Designing a minibinder against a Streptomyces DUF2690 protein

Our target is a DUF2690 domain-containing protein from Streptomyces: MKLLCGNVARATVLVAATLFSTLGAAGAAQAEPSVQAAAGTCYHKSDAYTARTATVDTIKIELRYSPSLRCSWGRITNADPGDKVWVDRSYDGGRTWEGPLNVTTVQTGSDTFTDARYNGGNLMRACGKNDSTGNVRCTSWW

We start from this helical minibinder of 66 residues: MTEEEKRAKELAEEYANRAKSPRNRRILEYFIAGDIEAFLAYLNSLETDDPFWKALKHRVFRLYDQ

The two are predicted to dock like this:
């Protein structure tokens, strides 16, 4: 009668463990991390500088650029809630472009910025809109 | 680890501790244990209407010189 204690616990635990082996790991794919892995991993890295500027009415528009990532984003300051910033991207020297990309609206305060996008082997510009007037201006291509 | 990266990790920990969604908590715990640059890239690429994720993304990137 010696096979009693150890074997019973083993069988029961294995079955239960497989049932909740956090199969919920399958649900984690909701975040879609595959988008983040490609060339041009972009974020607002602190090595950035302002490569281009423009002004629409009183709104300052900047094309920000991270040289280590080769990523750019748009920033507006001196703005009001409702004002917008976006970026355009060109692969043909500015003849044609993708855009408006990542249109971002000031929600509160006086500034906002877009998500960062890869700006290697292409050109980018930042654009701003004064929502009250409808006036739009873009920086030159960077 | 830069000061901005340290503070970004602290924000991720704050949000993980307050997350009501077990899934959101698990995602944040994954990035807290991993590479901070992977977390920042994840937030940058994240397209979401979820107020929890939008708020965290905004607060993290306000730590940087945008």
């Amino acid at each position: 009668m010696k096979l009693l204690c150890g074997n019973v616990a083993r069988a029961t635990v294995l079955v239960a463990a497989t049932l909740f082996s956090t199969l919920g790991a399958a649900g984690a794919a909701q975040a879609e991390p595959s988008v983040q892995a490609a060339a041009g991993t972009c974020y607002h890295k602190s090595d950035a500088y302002t490569a281009r500027t423009a002004t629409v009415d009183t709104i300052k528009i900047e094309l920000r650029y991270s040289p280590s990532l080769r990523c750019s984003w748009g920033r507006i300051t001196n703005a009001d809630p409702g004002d917008k910033v976006w970026v355009d991207r060109s692969y043909d020297g500015g003849r044609t472009w993708e855009g408006p990309l990542n249109v971002t609206t000031v929600q509160t305060g006086s500034d906002t910025f877009t998500d960062a996008r890869y700006n290697g082997g292409n050109l980018m510009r930042a654009c701003g809109k004064n929502d009250s007037t409808g006036n739009v201006r873009c920086t030159s291509w960077w | 680890m830069t000061e901005e990266e340290k503070r970004a990790k602290e924000l991720a920990e704050e949000y993980a501790n307050r997350a009501k969604s077990p899934r959101n908590r698990r995602i944040l715990e994954y990035f807290i244990a991993g590479d901070i640059e992977a977390f920042l890239a994840y937030l940058n690429s994240l397209e979401t209407d979820d107020p929890f994720w939008k708020a965290l993304k905004h607060r993290v990137f306000r730590l940087y010189d945008q």

The site includes two target loops, Cys42 to Ser46 and Asp111 to Ala116, along with Arg64, Trp73 and Arg75 on strands. It offers aromatic rings, backbone groups and both kinds of charge, and the binder meets it mainly with helices 3 and 4 and its tail. All the structures and binding effects we discuss are computed, and none is measured. Each mutant is made from the running best and compared with it.

We begin with Ala41Val + Ser45Lys + Asp65Glu, which scores about level with the starting design. The binder sits differently, with Val41 against target Thr41 and Tyr43, and Lys45 hydrogen-bonding to the backbone of target Gly40. The longer Glu65 keeps the salt bridge to target Arg75 and also reaches Arg64, Trp73 and Phe113. These extra contacts bring no net benefit, so we keep the starting design.

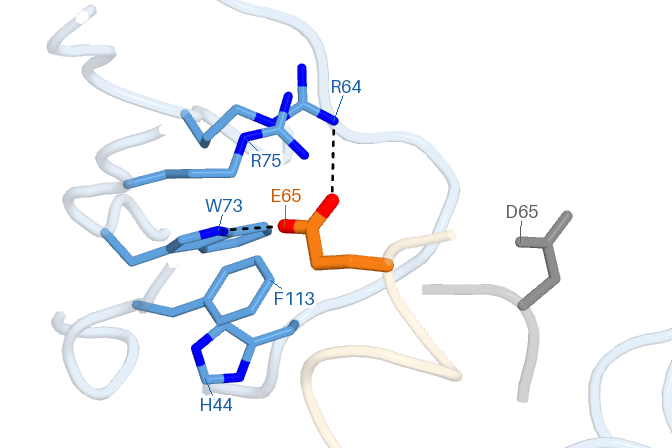
Asp65Glu near target Arg64, Trp73 and Arg75, with the old binder laid onto the new pose, the old side chain gray, the new one orange and target residues blue. Dashes in these pictures mark polar contacts in a single prediction; only those that persist from model to model count as bonds in the text.

Arg23Met + Leu40Asn + Arg62Gly scores far below the running best. Previously, binder Arg23 bonded to the backbone of target Gly27, Leu40 rested on target Tyr43, and Arg62 paired with target Asp111. The mutant cannot be placed reliably. Losing a charge pair and a hydrophobic contact could both hurt, as could a flexible glycine in helix 4.

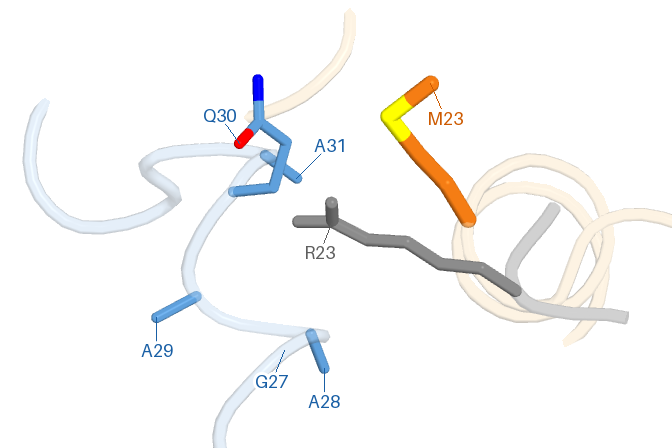
Arg23Met laid onto the earlier pose, beside target Gly27 to Ala31.

Glu37Ala + Tyr42Phe + Asn44Gly is expected to reduce affinity. It removes the binder's Glu37 hydrogen bond to target Tyr43 and the Asn44 amide that bonded to the backbone of target Cys42 and Ala116. Binder Tyr42 had no lasting partner. With no dependable structure, we can only infer that helix 3 misses its polar attachments.

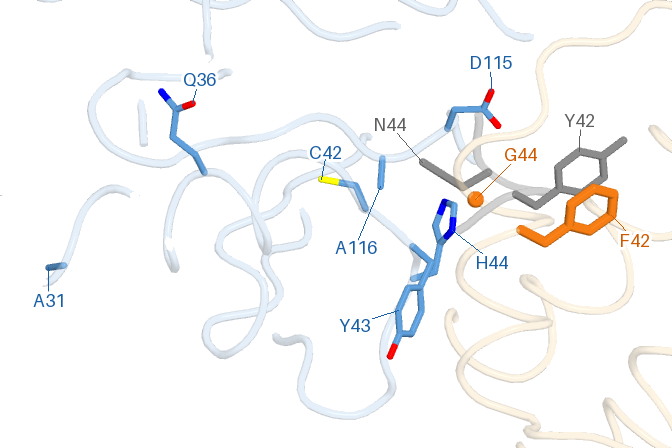
Asn44Gly and Tyr42Phe, with target Cys42, Tyr43 and Ala116.

With Leu40Ile + Ser45Thr + Gln66Met, we expect a large reduction in affinity. Binder Leu40 lay against target Tyr43, Ser45 was unengaged, and Gln66 used its backbone to bond to target Arg64 and Trp73. The new arrangement is uncertain. Isoleucine and threonine branch close to the backbone, which may suit helix 3 poorly.

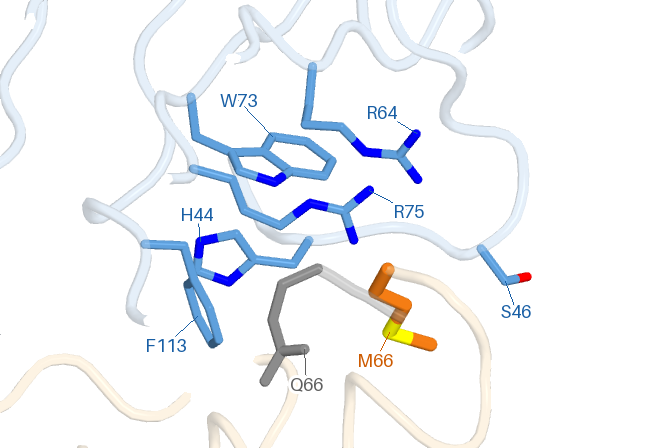
Gln66Met, with target Arg64, Trp73 and Arg75.

Ser45Ala + Phe61Ile + Gln66Met scores below the running best. Binder Phe61 had its ring against target His44 and Phe113, and isoleucine cannot offer that flat face. But no clear binding geometry emerges, and binder positions 45 and 66 change again, so we cannot single out the ring.

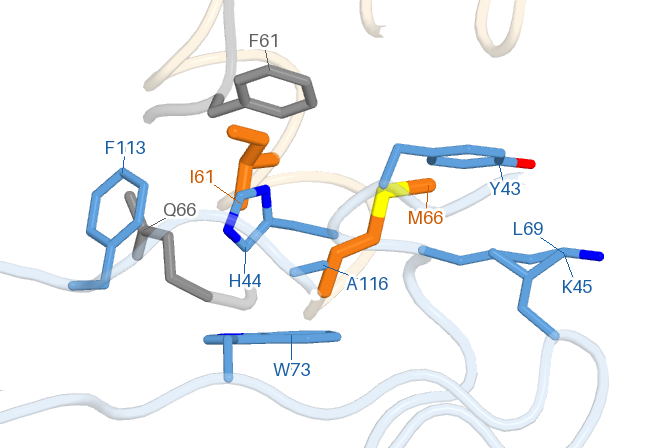
Gln66Met and Phe61Ile laid onto the earlier pose, with target His44, Trp73 and Phe113.

For Arg23Phe + Asn44Ser + Phe61Asn, the prediction is reduced affinity. In a different pose, binder Phe23 trades arginine's hydrogen bond for contact with target Glu32 and Pro33, while Asn61 still meets target His44 and Phe113. Binder Ser44 only grazes the target, apparently too short to reproduce asparagine's bonds to the backbone.

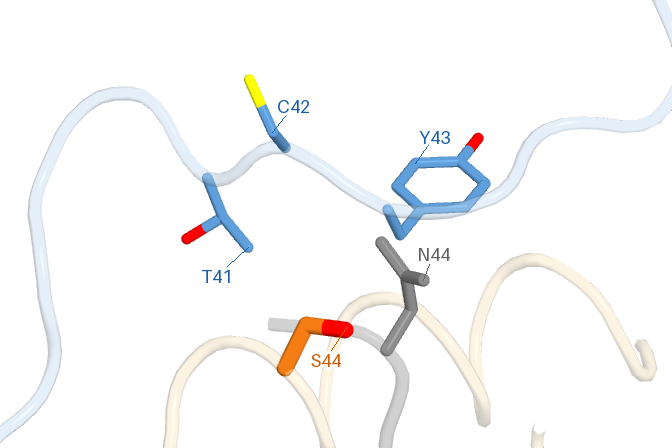
Asn44Ser near target Thr41, Cys42 and Tyr43, with the old binder laid onto the new pose.

Glu37Tyr + Ala38Leu + Tyr42His scores below the running best. Of these binder positions, only 37 had a steady partner, target Tyr43. A bulky ring may be a poor substitute for the carboxylate there, though the modelled complex is too uncertain to show it.

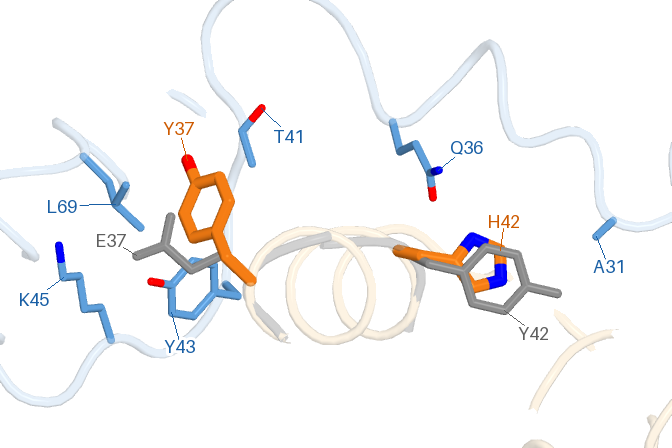
Tyr42His and Glu37Tyr laid onto the earlier pose, with target Ala31, Gln36 and Tyr43.

Glu4Ile + Ala38Leu + Lys57Arg leaves predicted affinity about unchanged. None of the new side chains holds on to the target, and the salt bridge from binder Lys57 to target Asp115 disappears. As the binder shifts, its His58 finds target Phe113 and its Asp65 finds target Trp73, perhaps compensating. The starting design remains the running best.

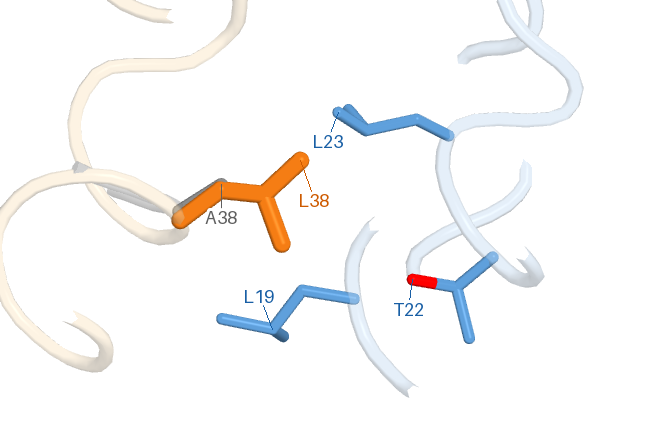
Ala38Leu near target Leu19, Thr22 and Leu23, with the old binder laid onto the new pose.

Glu37Asp + Tyr64Phe + Asp65Asn is expected to enhance affinity. The binder's shorter Asp37 keeps both its hydrogen bond and its packing with target Tyr43. Binder Phe64 stays against target His44, so that contact needs no hydroxyl. Neutral Asn65 gives up the salt bridge to target Arg75 and now just brushes it. The pose shifts, but these contacts do not explain the gain. We carry all three mutations forward.

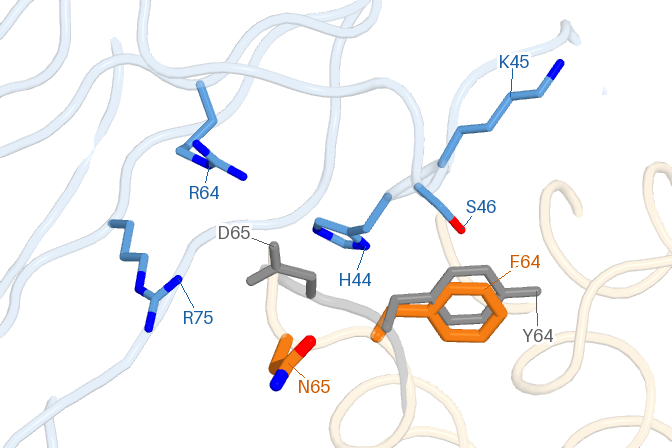
Asp65Asn and Tyr64Phe, with target His44, Arg64 and Arg75.

Leu40Tyr + Tyr42Ile + Asn44Asp scores far below this new running best. Binder Leu40 had been touching target Tyr43, and binder Tyr42 had settled against target Ala31. We have no trustworthy pose for the mutant, but consider the chemistry at binder position 44. Asparagine can donate hydrogen bonds to backbone carbonyls and aspartate cannot, which may break the link to target Cys42 and Ala116.

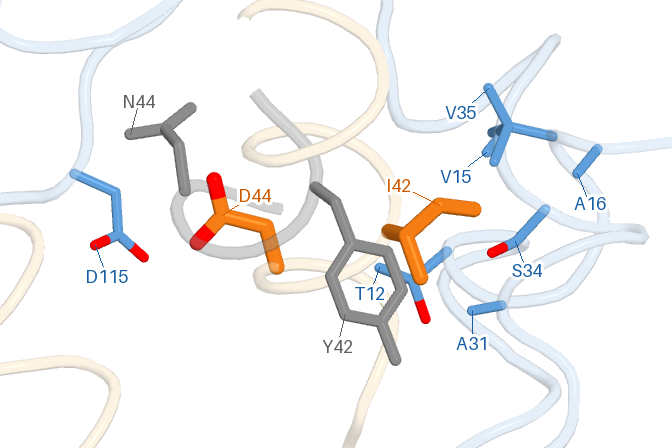
Asn44Asp and Tyr42Ile laid onto the earlier pose, with target Ala31, Val35 and Asp115.

Asn17Lys + Tyr30Gly + Tyr42Phe scores far above the running best. Binder positions 17 and 30, in helices 1 and 2, have no stable target contact before or after. Binder Phe42 leaves target Ala31 and only skims Thr12 and Leu14. The direct contacts therefore explain little, and the effect may come through the different pose the binder adopts.

In that pose, binder Asn65 hydrogen-bonds to target His44, Arg64 and Trp73, and through its backbone to Arg75. Binder Phe64 lies along target His44, Lys45 and Ser46. We cannot tell which mutation brings this about, and all three join the running best.

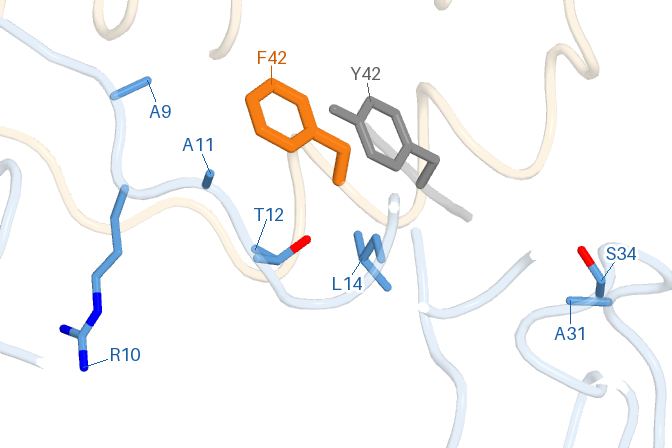
Tyr42Phe, with target Thr12, Leu14 and Ala31.

Thr2Ser + Phe42Ile + Phe61Tyr scores much the same as the running best. Binder Ser2 eases away from target Ser46, and Ile42 loses the faint contacts phenylalanine had. Binder Tyr61 keeps its ring on target His44 and Phe113 and adds a hydrogen bond to Asp115. Either aromatic seems acceptable there, but these mutations are not kept.

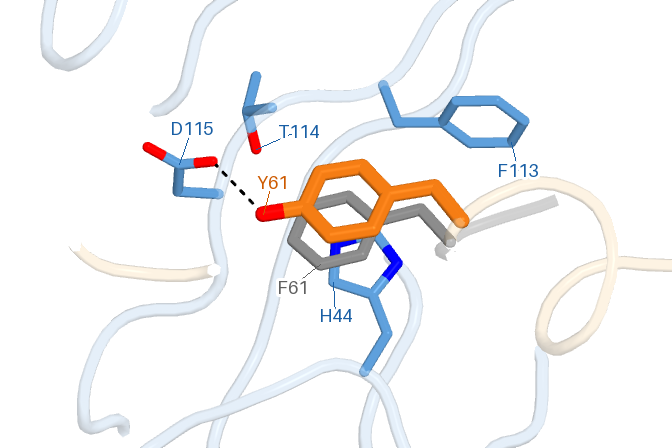
Phe61Tyr, with target His44, Phe113 and Asp115.

Ala41Gln + Asp49Glu + Asn65Gly is expected to reduce affinity sharply. Binder Gln41 gains contact with target Thr41, and position 49 stays out of the interface. Gly65, however, loses the whole hydrogen-bond network of asparagine and retains only a glancing touch on target Trp73. Its neighbor Phe64 also slips off target Lys45 and Ser46. The missing amide is the likeliest cause.

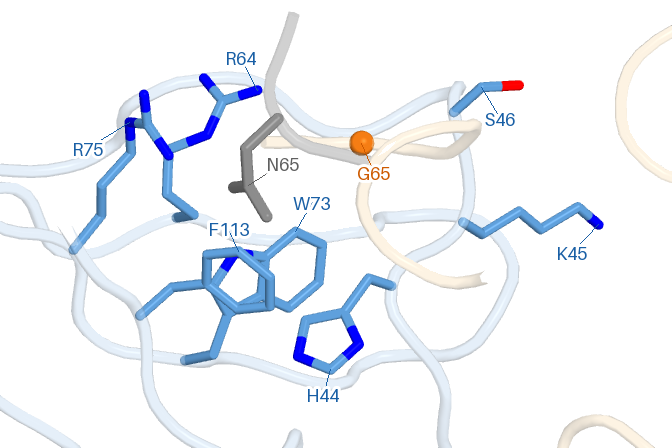
Asn65Gly, with target His44, Arg64, Trp73 and Arg75.

Lys17Asn + Glu29Arg + Asn65Asp scores far below the running best. Binder Asp65 forms salt bridges with target Arg64 and Arg75 and still bonds to Trp73, which sounds attractive. Yet it loses target His44 and Phe113, and the backbone of binder Phe64 lets go of target Arg64. This pose may prefer a neutral amide that both donates and accepts hydrogen bonds. Still, binder positions 17 and 29 could act indirectly, especially since Lys17 arrived with the earlier large gain.

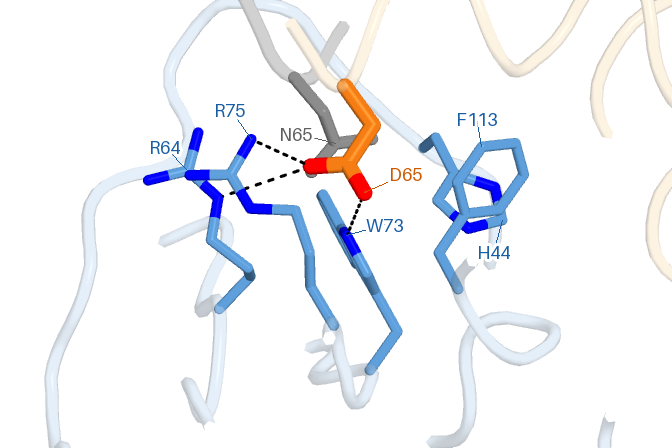
Asn65Asp, with target His44, Arg64, Arg75 and Phe113.

Ala41Leu + Arg62Pro + Phe64Val brings a steep drop in predicted affinity. Binder Ala41 made only slight contact, but Arg62 engaged target Asp111 and Phe113, and Phe64 covered target His44 to Ser46. The mutant has no well-defined placement. Proline removes the charge and probably distorts helix 4, while valine offers much less surface than a ring.

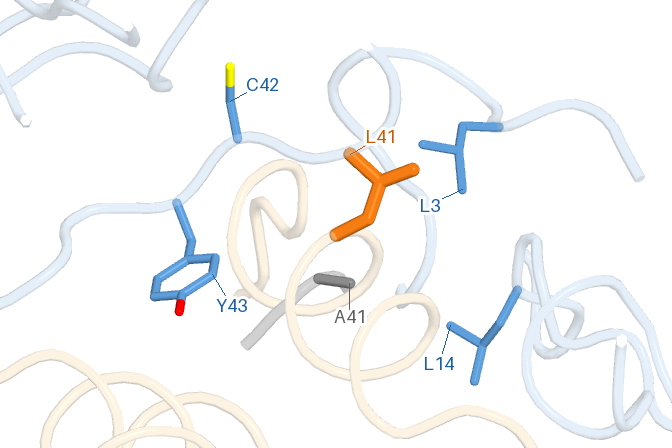
Ala41Leu, with target Leu14, Cys42 and Tyr43.

Phe42Tyr + Phe61Val + Phe64Tyr scores below the running best. Binder Tyr42 finds no steady partner, and Val61 still reaches target His44 and Phe113. Binder Tyr64 comes away from the target loop, only grazing Ser46. Tyrosine here did meet target His44 in the starting design, so any penalty for its hydroxyl may depend on the pose or on the smaller side chain at 61.

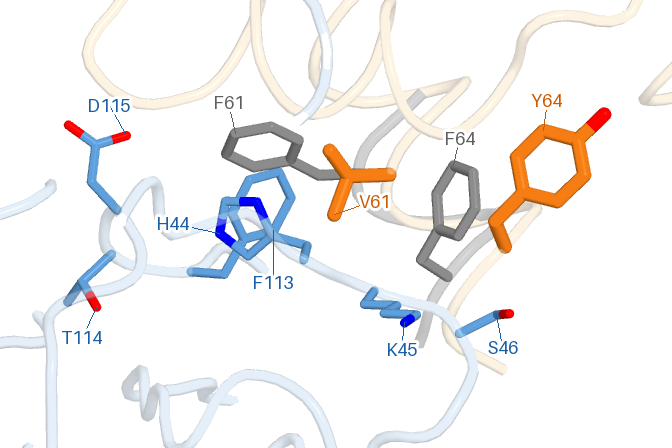
Phe64Tyr and Phe61Val, with target His44, Ser46 and Phe113.

Asp35Ser + Asp37Thr + Arg62Ser is expected to reduce affinity greatly. Binder position 35 is unengaged either way. Thr37 still touches target Tyr43 but loses the hydrogen bond, and Ser62 gives up both target Asp111 and Phe113. Binder His58 leaves that ring as well. The losses at 37 and 62 could each contribute.

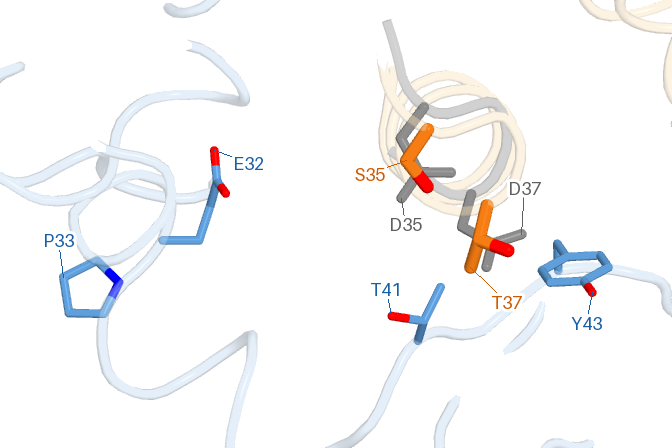
Asp37Thr and Asp35Ser, with target Glu32, Pro33, Thr41 and Tyr43.

The best design overall carries Asn17Lys + Tyr30Gly + Glu37Asp + Tyr42Phe + Tyr64Phe + Asp65Asn. It scores far above the start, and its interface is predicted with confidence. Here is its sequence: MTEEEKRAKELAEEYAKRAKSPRNRRILEGFIAGDIDAFLAFLNSLETDDPFWKALKHRVFRLFNQ

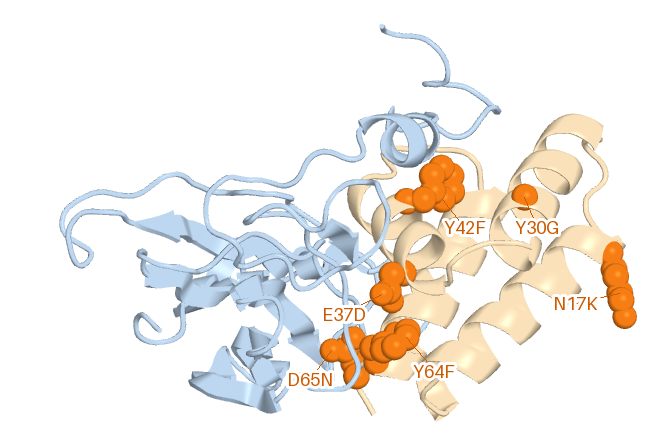
The whole final complex, with the target pale blue, the binder pale orange and side chains that differ from the start as orange spheres.

So what does this target want? Because the mutations come in groups, preferences at single positions remain inferences. On binder helix 3, the predictions favor aspartate at 37 and leucine at 40 to meet target Tyr43, and asparagine at 44 to bond to the backbone of target Cys42 and Ala116. On helix 4, they favor an aromatic ring at 61 against target His44 and Phe113, arginine at 62 for target Asp111, and phenylalanine at 64 along target His44 to Ser46. In the tail, they favor asparagine at 65, even with target arginines close by. The salt bridge from binder Lys57 appears more dispensable.

The predictions also favor keeping binder Lys17, Gly30 and Phe42, which together accompany a better-scoring pose despite little direct contact. They argue against shrinking or charging the amides at 44 and 65, removing the rings at 61 and 64, replacing Leu40 or Arg62, and putting glycine or proline into the two helices that carry the interface.